An arginine on one of the target's helices marked one end of the binding site, where the starting minibinder met it with an aspartate, a tyrosine and a tryptophan. From there, the binder's third strand ran along an exposed strand of the target, a TPM domain-containing protein from an unclassified Novosphingobium. All structures and outcomes here were computed, and no affinity was measured.

Target: MKFRGFAGLLLGASLLMTLGCKGDADATGAPFAASTEQPSGAPLTLQGRVNDAAGALTSDAEERLTRLSEALERTTGHQLVVVTTPSLGEKTISDYTRELGNRWGIGRKGVNDGIIVLVAPRERGARIEIGKGMTEQLPDTVCSEIMEQEMVPHFRRGDYDGGLEAGVSALIARLH

Starting binder: MLRVDAYVEDGYLIVLVRHTARDGSTSAIILWYNPLEDPNAPYVLFSVVDPDTGEVRRFRLYYEDGEARLEELR

Predicted complex (target, then binder):
């Protein structure tokens, strides 16, 4: 695909088919086979409730987000993890987030109450993924409203601290 | 189940994709695109796959008269 537009080859919101990734990278010359060079030995390692692999957050913001996630788990049992990634590579944001959630085991088995907030600054995208046990409290309309109103205005100006703090706070407010 | 919306806010093209899966899980994806990063790109093409049906839907996002337009290609 040789279309101009978003930086990078992952111009596709919610591309969930693994075979589709092979056709999306043609115009930029990115090889599809390189996406199978797995970072499986040491991809993003779960370091805690906040995993700032992109270096997009200050240490103060990491601490505040960690405390918010800890307080949520203490009061409700729900597990919320924040991730920033330096790159999605050849993956869609949906596949990337799902693979992390599955590998890290976010959410309690049988309850399905995991919450993942992921930002990919290079691809200029963000995703909130909610386990099926949370859909009454956090339907997709609420999640999208939070992203539109609380997070993206900050992200547009490079303020990932403010955007993630506002978004996580808003999500937590809907859970009490 | 799959909803795609686009608009312009403060000079940014915003694309919002919302999805509720068959198992009831939900997700929201947002993209923000600054057209000044590539002033020679008068439009953006993207595809979404409906995870429930496998249907591929193609879209063109472009500016017309200072407003974002989202056109499904068929």
């Amino acid at each position: 695909m040789k279309f101009r537009g978003f930086a990078g080859l992952l111009l596709g919101a919610s591309l969930l088919m693994t075979l589709g990734c092979k056709g999306d990278a043609d115009a930029t010359g990115a090889p599809f086979a390189a996406s199978t060079e797995q970072p499986s030995g040491a991809p993003l390692t779960l370091q805690g409730r906040v995993n700032d692999a992109a270096g997009a957050l200050t240490s103060d913001a990491e601490e505040r987000l960690t405390r918010l996630s800890e307080a949520l788990e203490r009061t409700t049992g729900h597990q919320l993890v924040v991730v920033t990634t330096p790159s999605l590579g050849e993956k869609t944001i949906s596949d990337y987030t799902r693979e992390l959630g599955n590998r890290w085991g976010i959410g309690r088995k049988g309850v399905n109450d995991g919450i993942i907030v992921l930002v990919a600054p290079r691809e200029r995208g963000a995703r909130i993924e909610i386990g099926k046990g949370m859909t009454e409290q956090l339907p997709d309309t609420v999640c999208s409203e939070i992203m539109e109103q609380e997070m993206v205005p900050h992200f547009r100006r490079g303020d990932y601290d403010g955007g993630l703090e506002a978004g996580v706070s808003a999500l937590i407010a809907r859970l009490h | 189940m799959l909803r795609v919306d686009a608009y312009v806010e403060d000079g940014y093209l915003i694309v919002l994709v919302r999805h509720t899966a068959r198992d009831g899980s939900t997700s929201a994806i947002i993209l923000w695109y600054n057209p000044l990063e590539d002033p020679n790109a008068p439009y953006v093409l993207f595809s979404v796959v409906d995870p429930d049906t496998g249907e591929v839907r193609r879209f063109r996002l472009y500016y017309e008269d200072g407003e974002a337009r989202l056109e499904e290609l068929r």

Each mutant was compared with the parent sequence, the best design up to that point. Substitutions were always in the 74-residue binder, and every residue numbered above 74 belongs to the target.

## Mutant 1: strand 3 and a loop

W32F+E37A+A41E was predicted to weaken binding, and no reliable pose emerged. The binder's W32 had paired its backbone with target R124 and lain against G125, A126, V152, F155 and R156, while E37 formed a salt bridge with R124. A smaller ring and a lost charge could each have hurt, though neither was tested alone.

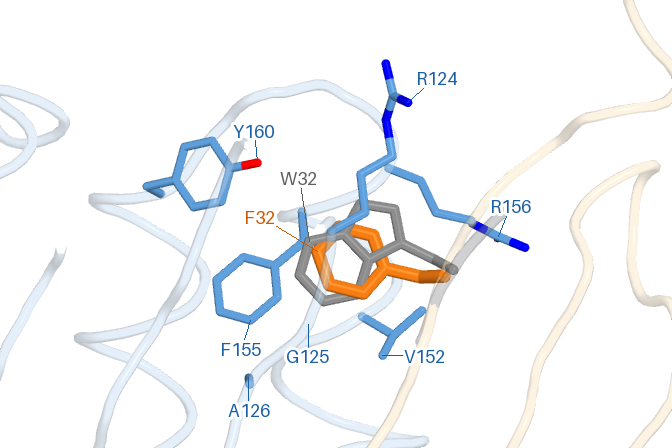
W32F beside target R124, F155 and R156, with the old side chain gray, the new one orange and target residues blue. Each close-up shows one of several predicted models, with close polar atoms joined by dashes; the text counts only contacts that most of the models share.

## Mutant 2: facing the helix

With L16Y+A28G, computed binding went down. The binder's L16 had rested on target S144 and E148, and A28 on C143 and S144. The complex could not be modelled with confidence. Tyrosine may have crowded the helix, or glycine may have loosened the paired strand.

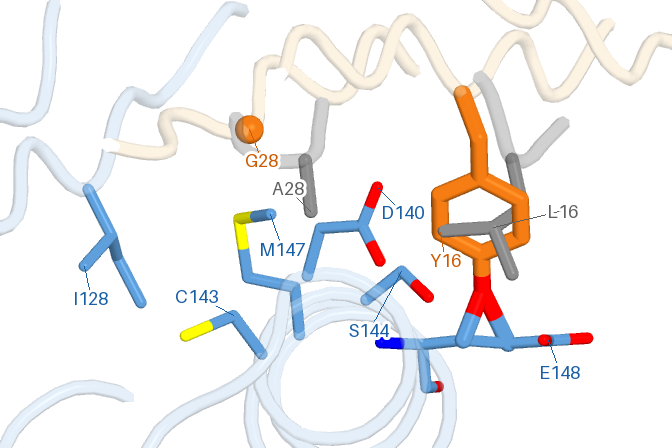
L16Y and A28G near target C143, S144 and E148.

## Mutant 3: strand 2

I14S decreased predicted affinity and left the pose uncertain. The binder's I14 had only grazed target V152, so that contact hardly explained the loss. Isoleucine may also have supported the binder's sheet in a way that small, polar serine could not.

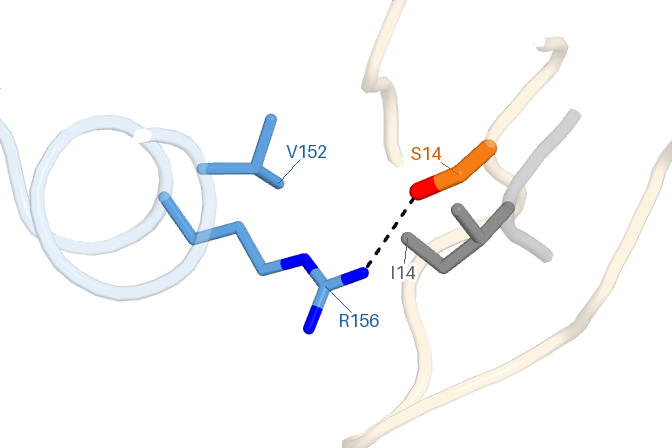
I14S near target V152 and R156.

## Mutant 4: early in strand 3

T26V was predicted to boost binding and became the parent sequence. Valine gave up threonine's hydrogen bond to the backbone of target L138 but kept the backbone pairing with I130. It added packing against I130 and P139 to that on T135 and D140. Since the two side chains are similar in shape, this spot probably preferred a methyl group to a hydroxyl.

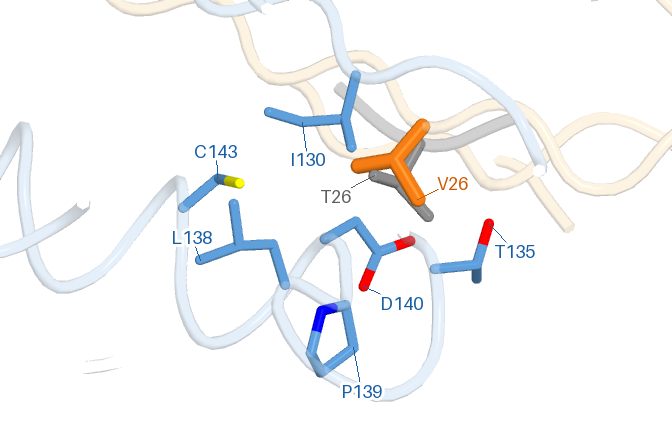
T26V among target I130, T135, L138 and P139.

## Mutant 5: the middle of strand 3

The modelled interaction got stronger with I30V, which was carried forward. Valine still paired with target A126 and touched M147 and V152, but no longer reached E148. The pose shifted: binder R18 gained a salt bridge to D140 as R3 lost one, and L16 settled against E148. Removing one carbon may have let the surfaces seat better.

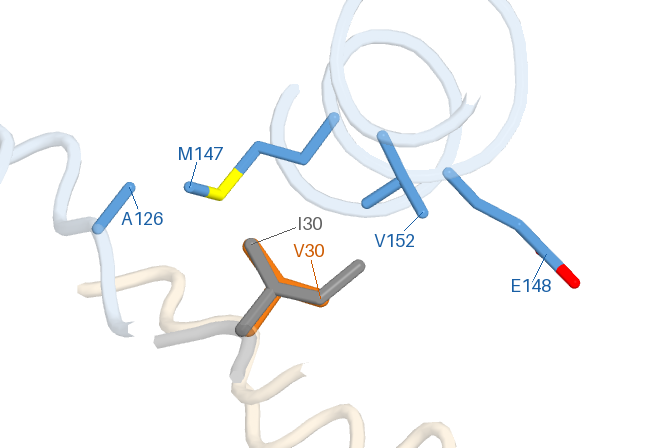
I30V beside target A126, M147, E148 and V152.

## Mutant 6: two strands and a loop

Y12W+I29T+D38N increased predicted affinity, and all three substitutions were kept. The binder's W12 lost tyrosine's hydrogen bond to the R156 backbone but lay against both R124 and R156, as suits a broad aromatic ring. T29 traded packing on I93 and R127 for a hydrogen bond to R127, and N38 touched target F3. In the shifted pose, binder E9 also formed a salt bridge with R156. No single substitution could be credited.

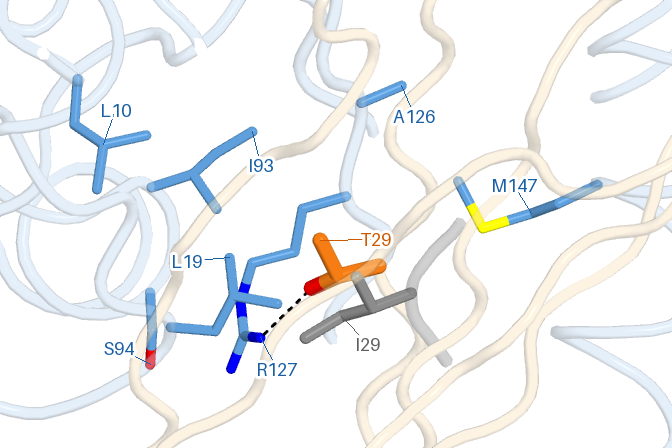
I29T near target I93 and R127.

## Mutant 7: strands 1 and 3

D5E+Y7V+S27A left computed binding about the same, so the parent sequence stayed. Binder position 5 made no lasting contact either way, V7 nearly lost touch with target E148, and A27 gave up serine's hydrogen bond to R127. Those contacts seemed dispensable, unless new packing of binder W32 on V152 offset them.

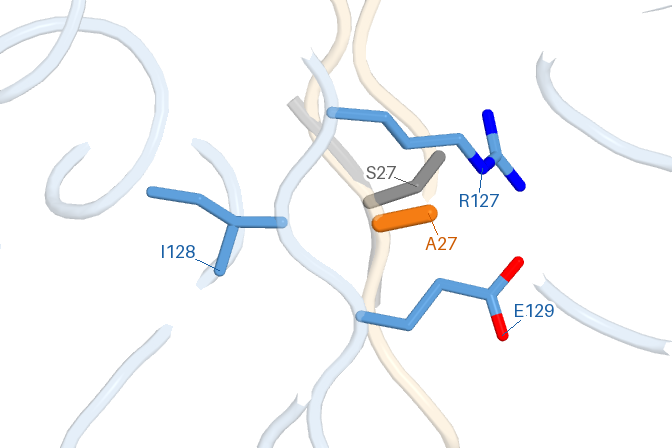
S27A beside target R127, I128 and E129.

## Mutant 8: across three strands

I14L+T29V+L45G was predicted to diminish binding. The binder's L14 still touched target V152, while V29 exchanged the hydrogen bond to R127 for packing on I93 and R127. Position 45 remained marginal to the interface, though glycine may have destabilized its strand. The pose moved, and the salt bridges from binder E9 to R156 and R18 to D140 were lost.

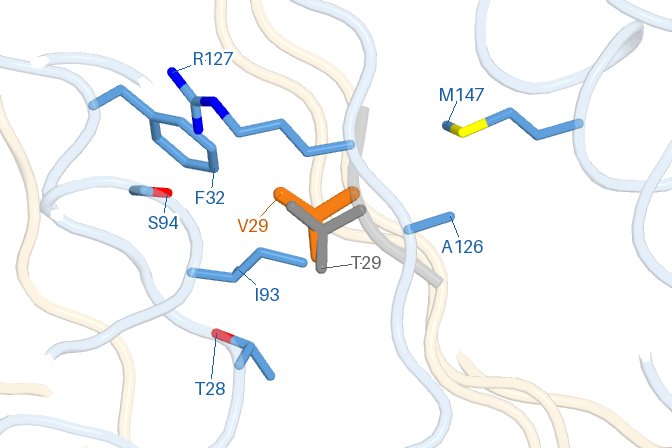
T29V near target I93, S94 and R127.

## Mutant 9: strand 1 and a loop

Predicted affinity held roughly steady with Y7H+A41V, which was not retained. The binder's H7 kept the packing on target E148 and added a hydrogen bond, while V41 lost alanine's faint contact with the target's N-terminal segment. An exposed hydrogen bond competes with water, which may explain the lack of gain.

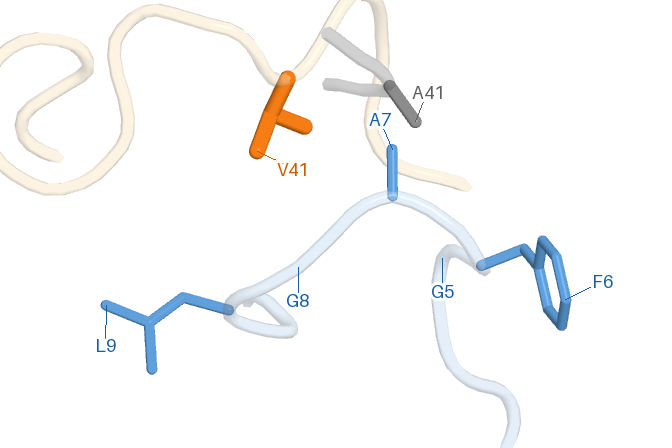
A41V near target G5, F6 and A7.

## Mutant 10: position 27 alone

S27A made no real difference to the modelled interaction and was set aside. Alanine only brushed target R127, I128, E129 and D140. Tested alone, it suggested that serine's hydrogen bond to R127 was worth little on balance.

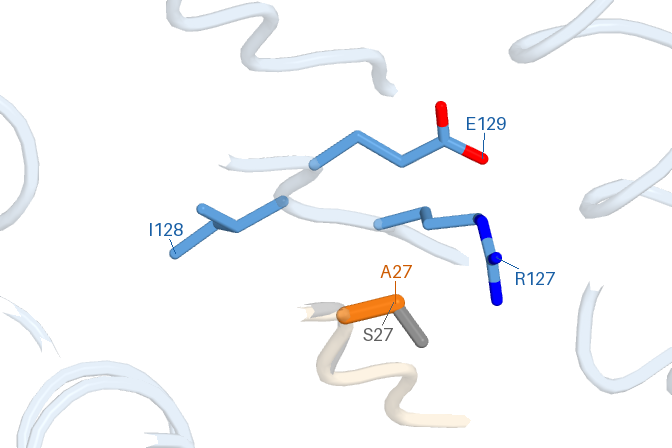
S27A alongside target R127, I128 and E129.

## Mutant 11: strands 3 and 4

S27A+Y33H+L45V+S47D was predicted to strengthen binding and became the parent sequence. The binder's H33 lost tyrosine's contact with target F3, V45 made no steady contact, and D47 lightly touched T92. As the pose shifted, binder W32 reached Y160 and V49 met T92. Because S27A alone had been neutral, the gain probably required some of the other substitutions.

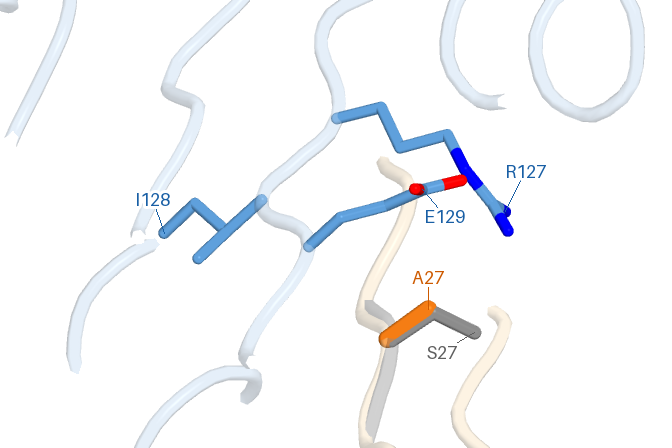
S27A next to target R127, I128 and E129.

## Mutant 12: along strand 3

With G24D+S25Q+A27L+L31E, computed binding went down sharply, leaving no dependable pose. The binder's G24 had made a backbone hydrogen bond to target T135, and S25 had leaned on K132, while A27 and L31 skimmed the target strand. Replacing the glycine, adding bulk or introducing two negative charges could have disrupted the pairing.

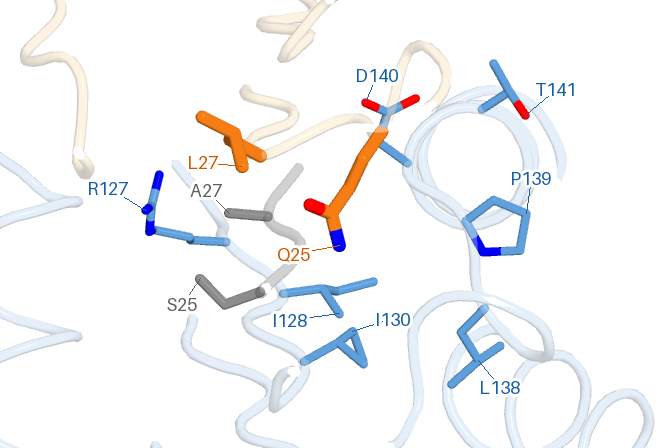
S25Q and A27L, laid onto the earlier design's pose, near target R127, I130 and D140.

## Mutant 13: scattered positions

D10I+H19D+L31S+D47Y greatly decreased predicted affinity, and no convincing complex was found. Isoleucine could not reproduce the salt bridge from binder D10 to target R156, and D19 put a negative charge where histidine had grazed D140. Positions 31 and 47 had made only faint contacts. The charge changes were plausible causes, but neither was isolated.

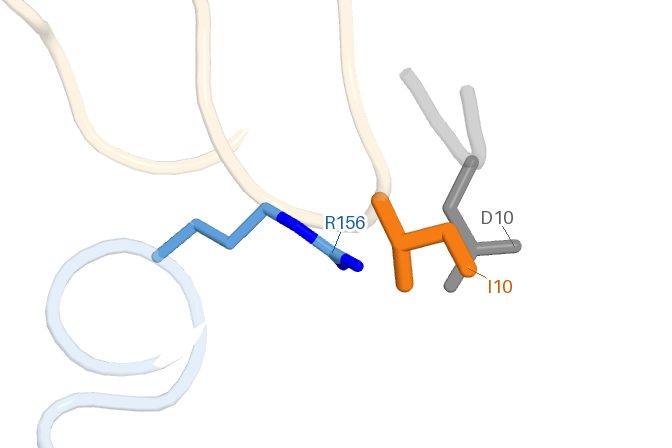
D10I, laid onto the earlier design's pose, beside target R156.

## Mutant 14: a loop and strand 5

A41P+L61A was predicted to boost binding, and the pair was adopted. Neither position touched the target steadily before or after. Elsewhere, binder D23 gained contact with K132 and V49 with S94, while W12 left R124 and W32 left Y160. Proline may have stiffened its loop, but the contacts did not explain the result.

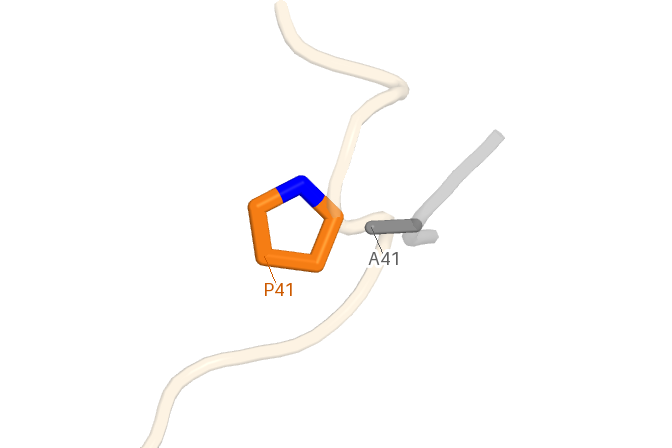
A41P, with no target residue close enough to be drawn.

## Mutant 15: branched side chains

The modelled interaction got weaker with V26L+A27V+T29I+D47N. The binder's L26 kept its backbone pairing with target I130 but lost the packing on it, and I29 lost the hydrogen bond to R127. New packing of V27 on R127 and E129, I29 on I93, and N47 on T92 did not compensate. The larger side chains may have fitted less well, and binder E9 also lost its salt bridge to R156.

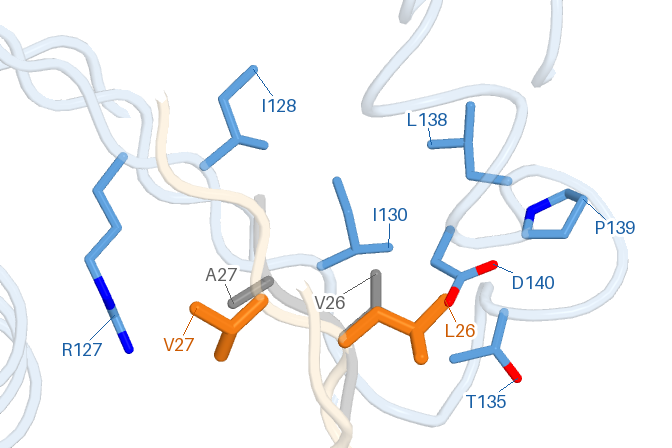
V26L and A27V near target R127, I130, T135 and P139.

## Mutant 16: a charge reversal

E9K+W12L+I14V+V49L was predicted to weaken binding. The binder's K9 formed a salt bridge with target E148 in place of glutamate's with R156, where L12 now offered a smaller surface. V14 lost touch with V152, and L49 kept S94 but not T92. Salt bridges from binder D10 to R156 and R18 to D140 also disappeared, so the new ion pair seemed a poor trade.

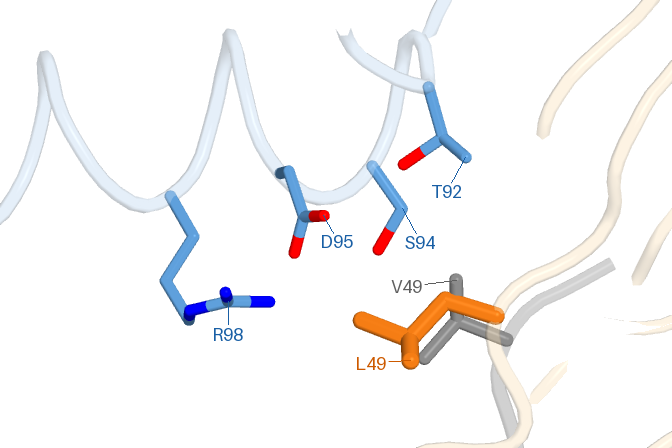
V49L near target T92, S94 and D95.

## Mutant 17: late in strand 2

H19N left predicted affinity essentially unchanged and was not kept. Histidine had grazed target R127 and D140, and asparagine grazed only D140, suggesting that this position contributed little directly.

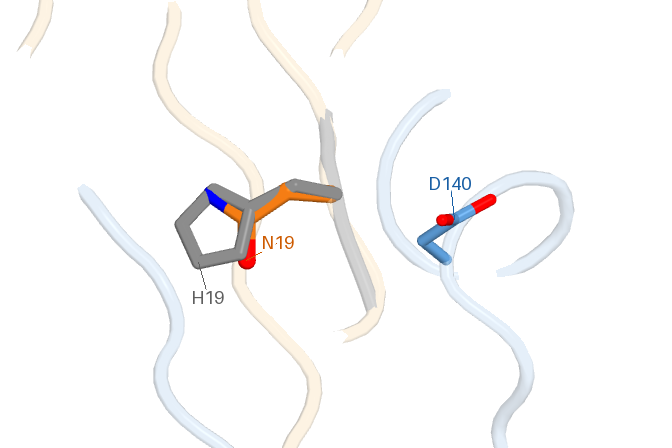
H19N beside target D140, with the old binder laid onto the new pose.

## The resulting design

Mutant 14 was the best overall, with a confidently modelled interface and far stronger predicted binding than the start. It carried Y12W, T26V, S27A, I29T, I30V, Y33H, D38N, A41P, L45V, S47D and L61A.

Final binder: MLRVDAYVEDGWLIVLVRHTARDGSVAATVLWHNPLENPNPPYVVFDVVDPDTGEVRRFRAYYEDGEARLEELR

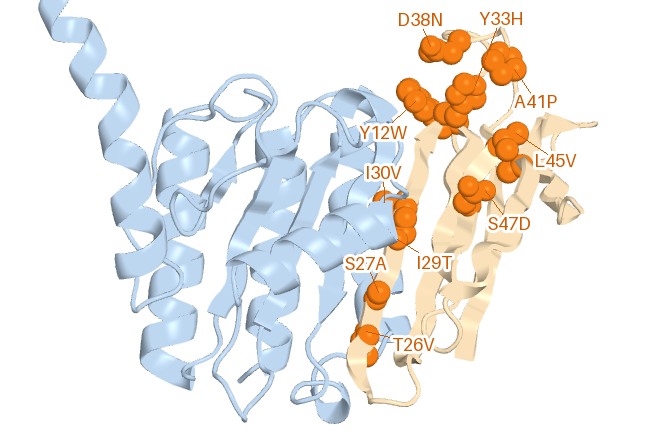
The final complex, with the target pale blue, the binder pale orange and side chains that differ from the start as orange spheres.

The predictions favored a binder strand whose positions 26, 28, 30 and 32 paired backbone to backbone with target I130, I128, A126 and R124. The clearest gains came from compact hydrophobic side chains: valine at 26 against I130 and P139, and valine at 30 against M147 and V152. Alanine at 28 and a broad tryptophan at 32 completed that row, although neither was tested alone.

Around this strand, the favored design met target R156 with acidic residues at 9 and 10 and tryptophan at 12, D140 with arginine at 18, and R127 with threonine at 29. That support came from combined substitutions and contact patterns. Binder positions 7, 19 and 27 tolerated the modest changes tried. The predictions argued against serine at 14 and, less specifically, against combinations that added bulk or charge along strand 3 or removed the acidic partners of R156.